The binder covers a broad stretch of β-sheet on its target, the autotransporter outer membrane beta-barrel domain-containing protein from Aeromonas veronii. One binder strand pairs with the target's C-terminal strand, while a helix and its tail lie across neighboring charged and aromatic side chains. All structures and binding effects here are computed and still need experimental testing.

Target sequence: EYKITPCSVGQILVPCLKNVRDLALAAWGRTDNDTELDVLKGSFKTTTGLISANLTGGYDVGEYLLRPKLALFYSHNKSDAFNYTGSLPYANQIYNVTLRVNENSFEYATSEASGDISRIFTTTDGVQIIPALRLGVRYDIERPNDGQILNENLTMESTTPWSGSARIALAVAPQRHQRFEVITGYYSIGRQDLDLWDIRFNAAVNF

Starting binder, the initial running best: EKYYALIQVIFTGGSGEPPEVTFQAITVSPAEEEEDEDEDDEDDDELNELMEEQDELNEALIRLRMAQPFPRR

This is the structural model for those sequences.
């Protein structure tokens, strides 16, 4: 889990100013992770610290809002040692197999350029409907899956540093103090063995 | 009306895995003096700022999923 304090992050890295279109955050946490390699399974904990800085503009072009964005991200991670365990059939017998994976530290650093276009439609009843599209390109400056050796029996294949992303969103504000949003995105365009997507549902109300 | 509540449900998936589901409920208490009830735009700016901060957090978490050195299943 990662702990983030919005204004504290801004005060640490970049002042938290309401009129500025940038956001910086720093977070740390420890997560439980599961992994599988063929019939072998393992669980481990990872301790992570991360820093992210984002610069977002906002330009009105006609009835459209254009929001270009530049982002830098850095994380340092430490995964605890663990065992892959499983059962393998061999020579008409079933063997319990254990493969040790040593403690591992790794960094992930990336840069991203993206753009968002959106437009507010207002119904006759005053309900605001806001569709949005975001497209982006990411370049991994430092990545753990670039042929790293995890132990003497396990290495990771090198991957391309480039990724594309596409995200669509629809926000509906029936009243000024109610906002509902659905966002879906695909973040691994051009990655051959990575397939990463999300769907987000947001509901925000003022009491 | 002193509080904003933000509820997020996030489904994240990939690589043949079942989607992960995250539920998050955030209550934001502005330590305000009741001065801005006439300025609806001010209330919208705070909500937009909260949602943008949550969006940047979620984007950071997506980047962490890209960084995993071990196959996930």
């Amino acid at each position: 889990e990662y702990k983030i304090t919005p204004c504290s992050v801004g005060q640490i890295l970049v002042p938290c100013l309401k009129n500025v279109r940038d956001l910086a955050l720093a977070a740390w946490g420890r997560t439980d992770n599961d992994t599988e390699l063929d019939v072998l399974k393992g669980s481990f904990k990872t301790t992570t610290g991360l820093i992210s800085a984002n610069l977002t503009g906002g330009y009105d072009v006609g009835e459209y809002l254009l929001r270009p964005k530049l982002a830098l991200f850095y994380s340092h991670n430490k995964s605890d040692a663990f065992n892959y365990t499983g059962s393998l059939p061999y020579a008409n017998q079933i063997y319990n197999v254990t493969l040790r994976v040593n403690e591992n530290s790794f960094e992930y650093a990336t840069s991203e350029a993206s753009g968002d276009i959106s437009r507010i439609f207002t119904t006759t009843d005053g309900v605001q409907i806001i569709p949005a599209l975001r497209l982006g390109v990411r370049y991994d400056i430092e990545r753990p899956n670039d042929g790293q050796i995890l132990n003497e029996n396990l290495t990771m294949e090198s991957t391309t540093p480039w990724s594309g992303s596409a995200r669509i969103a629809l926000a509906v504000a029936p009243q000024r103090h109610q906002r509902f949003e659905v966002i879906t995105g695909y973040y691994s365009i051009g990655r051959q063995d990575l397939d990463l997507w999300d769907i987000r549902f947001n509901a925000a109300v003022n009491f | 009306e002193k509080y904003y509540a933000l509820i997020q449900v996030i489904f994240t998936g990939g690589s043949g895995e079942p989607p992960e589901v995250t539920f998050q409920a955030i209550t934001v208490s502005p330590a305000e003096e009741e001065e801005d009830e006439d300025e609806d735009d001010e209330d919208d700016d705070e909500l937009n700022e909260l949602m943008e901060e949550q969006d940047e957090l979620n984007e950071a978490l997506i980047r962490l999923r890209m960084a995993q050195p071990f196959p996930r299943r």

## Design 1

Between the running best and the Lys2→His/Glu59→Gln variant, neither is predicted to bind better. His2 gains a hydrogen bond to target Asn206. Gln59 gives up salt bridges to target Arg167 and Arg200 but escapes the like charge of target Glu112, so gains and losses may cancel.

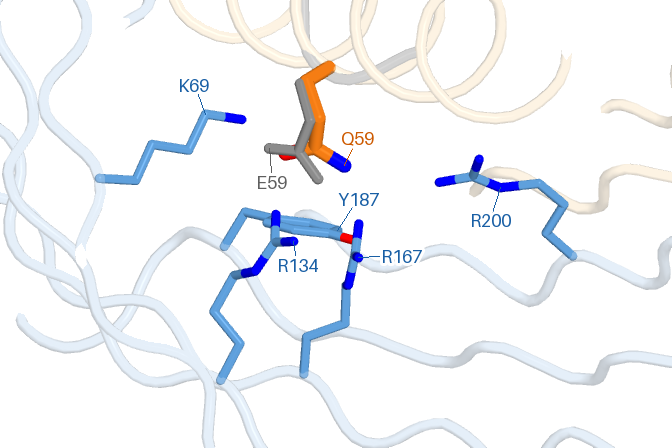
Glu59→Gln near target Arg167, Tyr187 and Arg200, with the old side chain gray, the new one orange and target residues blue. In every panel, a dashed line is a polar contact in that particular model; the text goes by what most predictions agree on, which may be fewer bonds.

## Design 2

Tyr3→Lys/Leu64→Ile seems to leave predicted complex formation unaffected. Lys3 keeps the backbone hydrogen bond to target Phe207, which needs no particular side chain. In the helix, Ile64 stays against target Thr48 and swaps Phe73 for Leu50, another hydrophobic partner.

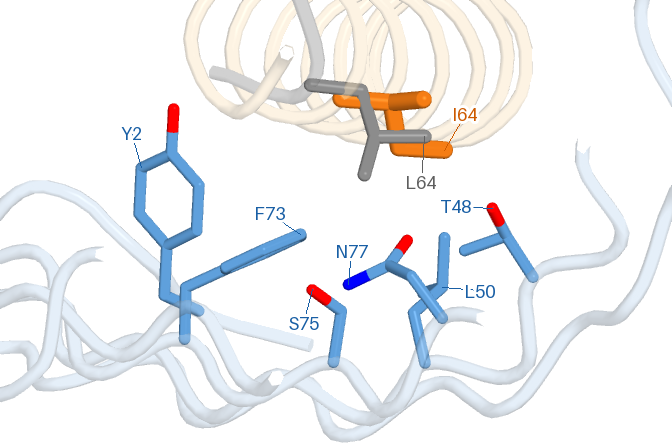
Leu64→Ile beside target Thr48, Leu50 and Phe73.

## Design 3

Gly13→Tyr/Arg65→Val impairs predicted binding. Gly13 pairs through its backbone with target Trp197, and Arg65 rests on target Leu196. The variant cannot be placed reliably, so its contacts are unknown. Valine is short and a poor helix former, but either edit could be responsible.

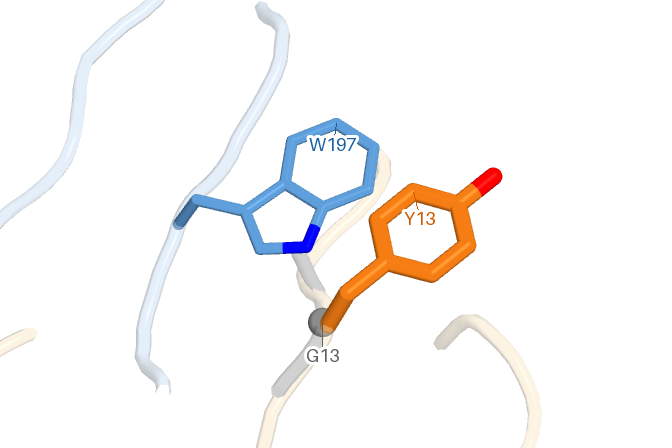
Gly13→Tyr next to target Trp197.

## Design 4

Following Ala5→Gln/Ala60→Leu, the modelled complex is about equally stable. Gln5 keeps alanine's backbone bond to target Val205 and its contact with Phe207. Leu60 reaches target Leu25, Leu50 and Phe73, where alanine only grazes Phe73, yet the extra packing brings no net gain.

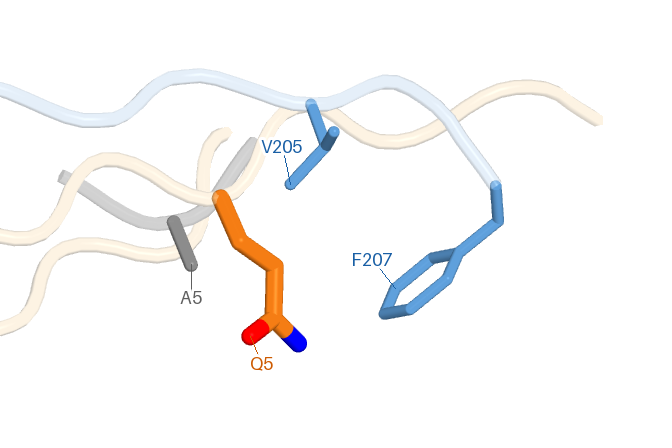
Ala5→Gln beside target Val205 and Phe207.

## Design 5

The predicted outlook for Tyr4→Val/Arg63→Ile is neutral. Val4 largely loses tyrosine's contact with target Asn206. Arg63 bridges to target Glu112 but sits near the positive Lys69 and Arg138. Ile63 sheds both attraction and repulsion, plausibly an even trade, and lies against target Phe73, Tyr108 and Arg138.

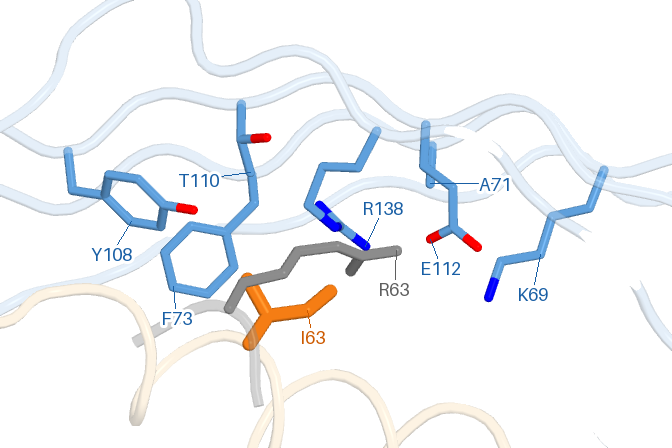
Arg63→Ile among target Phe73, Tyr108, Glu112 and Arg138.

## Design 6

With Leu47→Trp/Arg63→Tyr, predicted affinity holds steady. Tyr63 replaces the salt bridge to target Glu112 with a hydrogen bond. Trp47 extends from target Ala204 to Arg179 and Val205, but binder Asn48 and Met51 lose touch with that arginine, perhaps offsetting the gain.

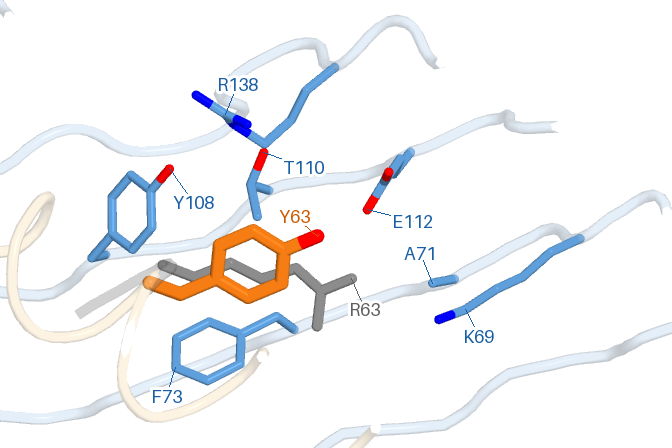
Arg63→Tyr near target Phe73, Glu112 and Arg138.

## Design 7

Comparing Tyr3→Phe/Ala5→Gly with the running best, the prediction favors neither. Phe3 meets target Phe207 just as tyrosine does. Gly5 loses contact with that ring but keeps its backbone bond to target Val205, suggesting that strand pairing matters more here than side chains.

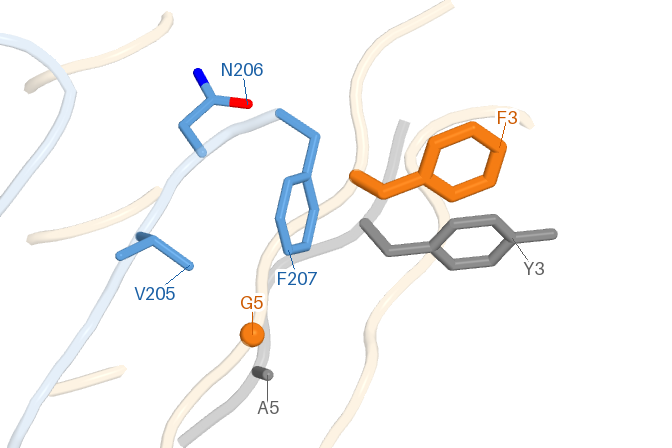
Tyr3→Phe and Ala5→Gly along target Val205, Asn206 and Phe207.

## Design 8

Arg63→Ile/Phe70→Leu appears to make no difference to modelled complex formation. Ile63 now touches only target Arg138. Leu70 loses phenylalanine's hold on target Phe44, Phe82, Val101 and Leu150, and binder Pro71 loses its hydrogen bonds to target Thr35 and Glu36. The contacts don't explain why this costs so little.

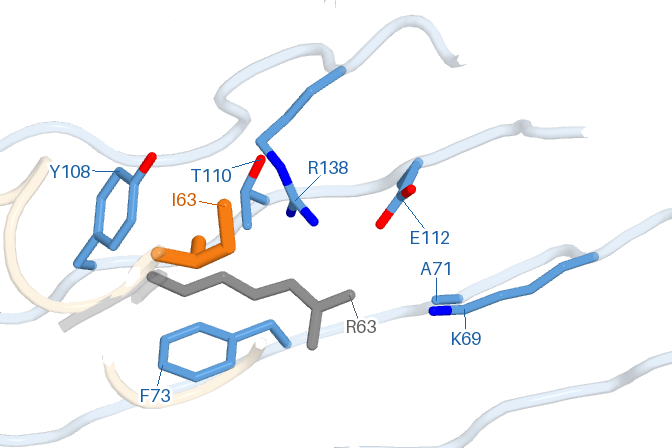
Arg63→Ile with target Phe73, Glu112 and Arg138.

## Design 9

Introducing Ala5→Val/Ala67→Val has no clear effect on predicted binding. Val5 preserves alanine's contacts. In the tail, Val67 stays on target Tyr108 and exchanges Pro144 for Phe106, one nonpolar neighbor for another.

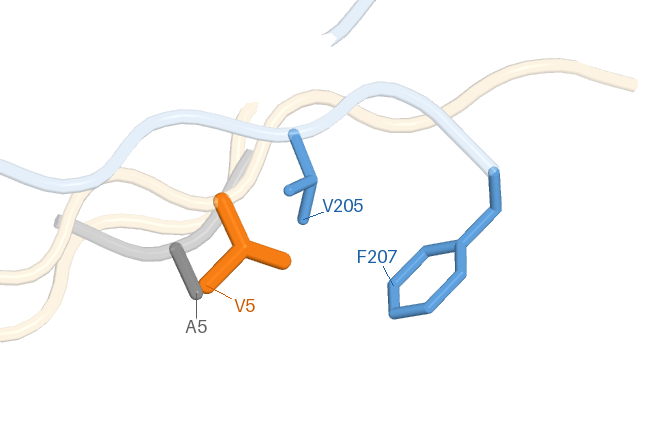
Ala5→Val beside target Val205 and Phe207.

## Design 10

After Lys2→Arg/Phe70→Tyr, the complex is predicted to be more stable. Arg2, like lysine, only brushes the target's C-terminus. Tyr70 keeps a ring against target Phe44, Phe82 and Val101, loses Leu150, and shows no new hydrogen bond. The contacts don't account for the gain, and neither edit is tested alone. Both enter the running best.

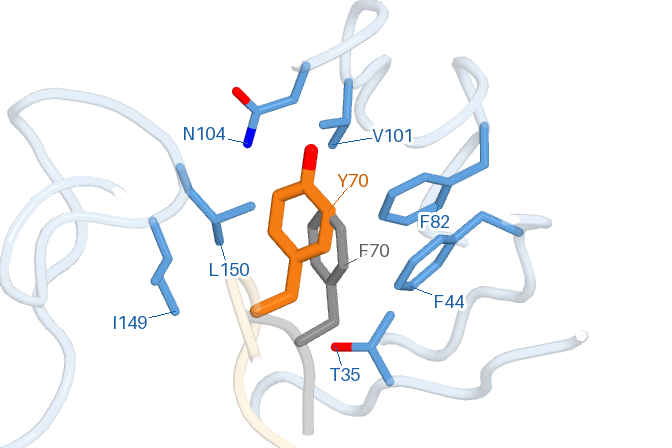
Phe70→Tyr among target Phe44, Phe82, Val101 and Leu150.

## Design 11

For Phe11→Gln/Met66→Lys, the computed outlook is strongly negative, and no dependable bound arrangement emerges. Phe11 pairs with target Ile199 and lies against Phe201, while Met66 sits among target Tyr108, Arg138 and Leu194. Both edits make hydrophobic side chains polar, and lysine would put a positive charge near that arginine. Either could explain the drop.

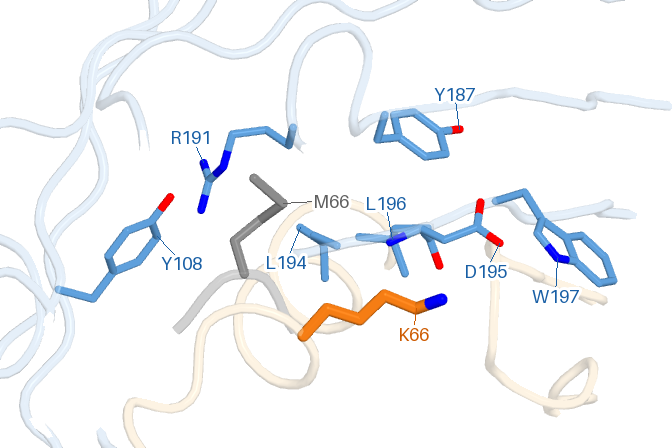
Met66→Lys, with the variant laid onto the earlier design's pose, near target Tyr108, Leu194 and Leu196.

## Design 12

With Ala5→Leu/Glu56→Thr in place, expected affinity stays level. Leu5 again keeps alanine's contacts. Thr56 loses a hydrogen bond to target Asn54, adds contact with Leu25, and hydrogen-bonds to Lys69 in place of a salt bridge. Binder Glu59 now bridges to that lysine, which may compensate.

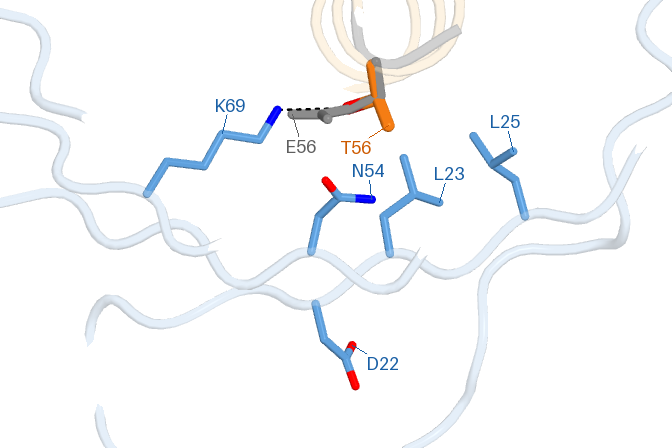
Glu56→Thr near target Leu23, Leu25, Asn54 and Lys69.

## Design 13

Of the running best and Leu6→Phe/Arg73→Val, neither is the better predicted binder. Phe6 shifts its contact from target Ala204 to Asn202. At the binder's tip, Val73 trades the salt bridge to target Glu36 for contact along Asp34, Thr35 and Glu36, so that charge pair looks dispensable.

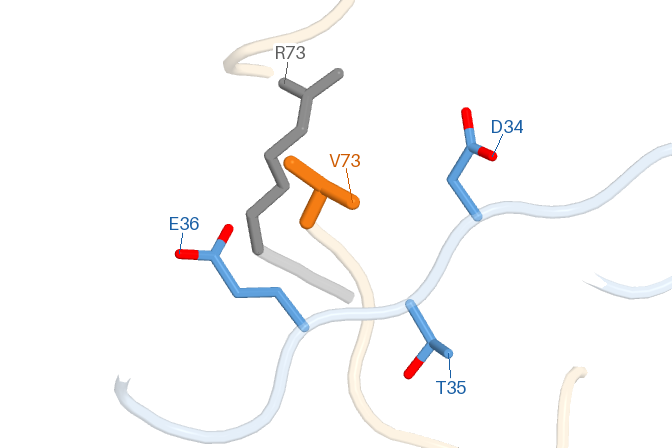
Arg73→Val beside target Asp34, Thr35 and Glu36.

## Design 14

Asn58→Pro/Arg65→Pro seems to disfavor complex formation in the model, and the variant's placement is too uncertain to read contacts from. The original residues touch target Arg200 and Leu196, respectively. Both sit in the helix, and proline lacks the amide hydrogen that helical bonding needs, so distortion is a likely cause.

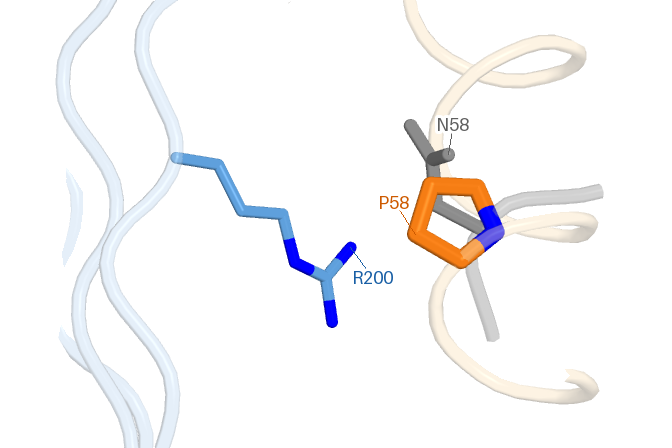
Asn58→Pro next to target Arg200.

## Design 15

Val9→Tyr/Glu53→Leu leaves predicted binding essentially unchanged. Tyr9 keeps the backbone bond to target Phe201 and adds contact with it, without evident benefit. Leu53, like glutamate, only skims target Leu23.

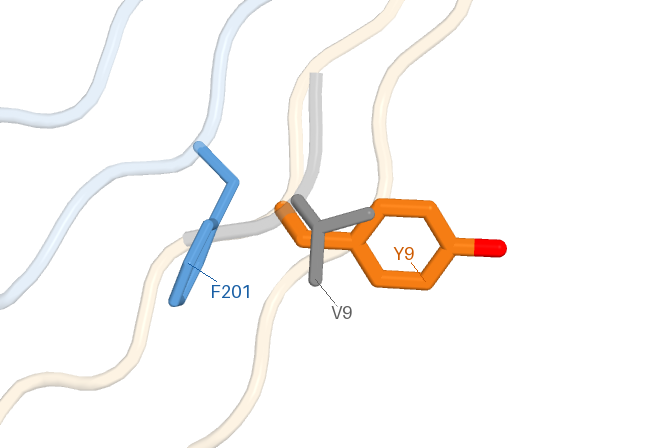
Val9→Tyr against target Phe201.

## Design 16

Following Leu6→Phe/Leu64→Gln, the modelled complex is more stable. Phe6 touches target Asn202 as well as Ala204. Gln64 keeps leucine's contact with target Thr48, adds Leu50 and Phe73, and hydrogen-bonds to Ser75 and Asn77, polar partners that leucine and isoleucine cannot satisfy. Since Phe6 also appears in the neutral design 13, glutamine is the likelier contributor, though it is not isolated. Both edits are kept.

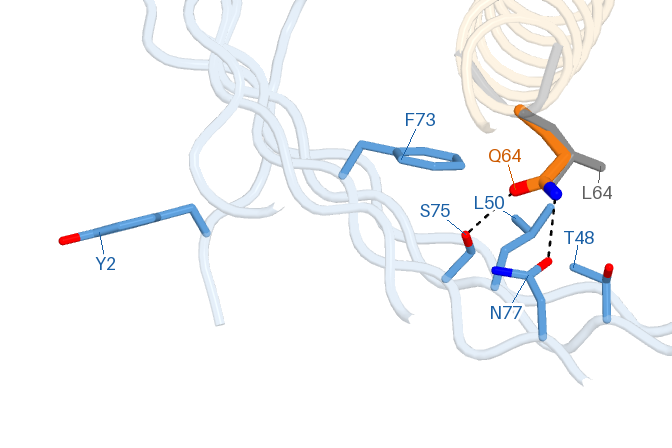
Leu64→Gln among target Thr48, Leu50, Phe73, Ser75 and Asn77.

## Design 17

The predicted outlook for Gly13→Phe/Ser15→Gly is positive, and both edits are kept. Phe13 retains backbone pairing with target Trp197 and lays a ring against it, while binder Pro19 loses its contact there. Gly15 gives up the backbone bond to target Asp195. Aromatic packing may drive the gain, but Tyr13 is part of the weaker design 3. That difference could reflect Val65, the hydroxyl, or the serine still present at position 15.

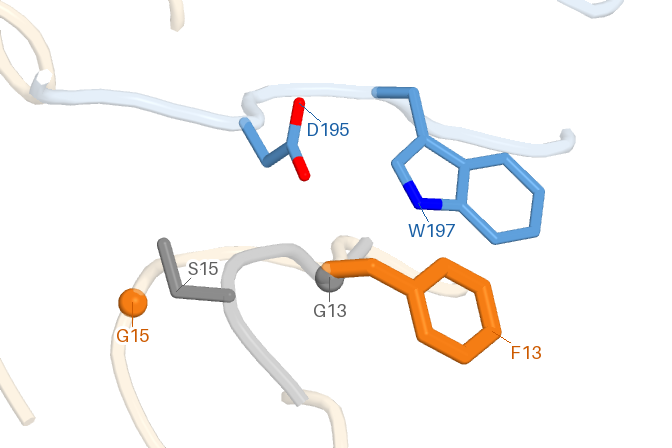
Gly13→Phe and Ser15→Gly near target Trp197 and Asp195.

## What the target wants

The best design overall carries Lys2→Arg/Leu6→Phe/Gly13→Phe/Ser15→Gly/Leu64→Gln/Phe70→Tyr. It is predicted to bind far better than the start, with a confidently modelled interface.

Final sequence: ERYYAFIQVIFTFGGGEPPEVTFQAITVSPAEEEEDEDEDDEDDDELNELMEEQDELNEALIRQRMAQPYPRR

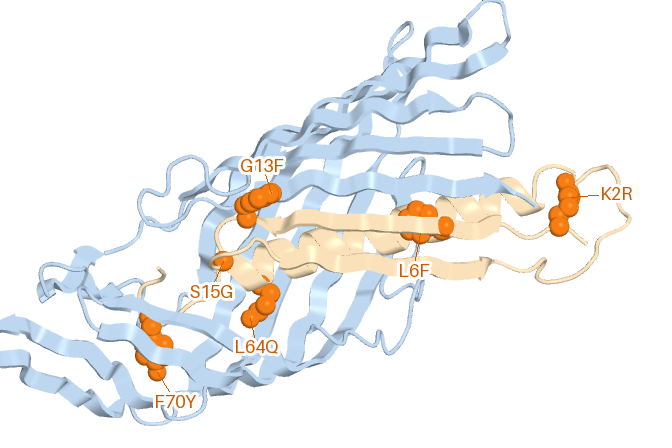
The final complex, with the target pale blue, the binder pale orange and side chains that differ from the start as orange spheres.

The predictions favor a binder strand whose odd positions from 3 to 13 pair through the backbone with the target stretch from Phe207 to Trp197. Binder positions 3 and 5 tolerate varied side chains, while the best design has phenylalanines at 11 and 13, against target Phe201 and Trp197.

Along the helix, the favored design sets Asp55 and Glu59 against the target's arginine cluster around Arg167 and Arg200, though Glu59 is replaceable, as is binder Arg63. Position 64 appears to suit a side chain that can both pack and hydrogen-bond to target Ser75 and Asn77. Hydrophobic Met66 sits by target Tyr108 and Leu194, and Tyr70 lies against target Phe44 and Phe82, although leucine at 70 is tolerated.

The predictions argue against prolines in the helix and against making binder positions 11 and 66 polar together. Arg65 is also worth keeping, since both designs that replace it fare worse. All of these cautions rest on paired edits, so none can be pinned on a single residue.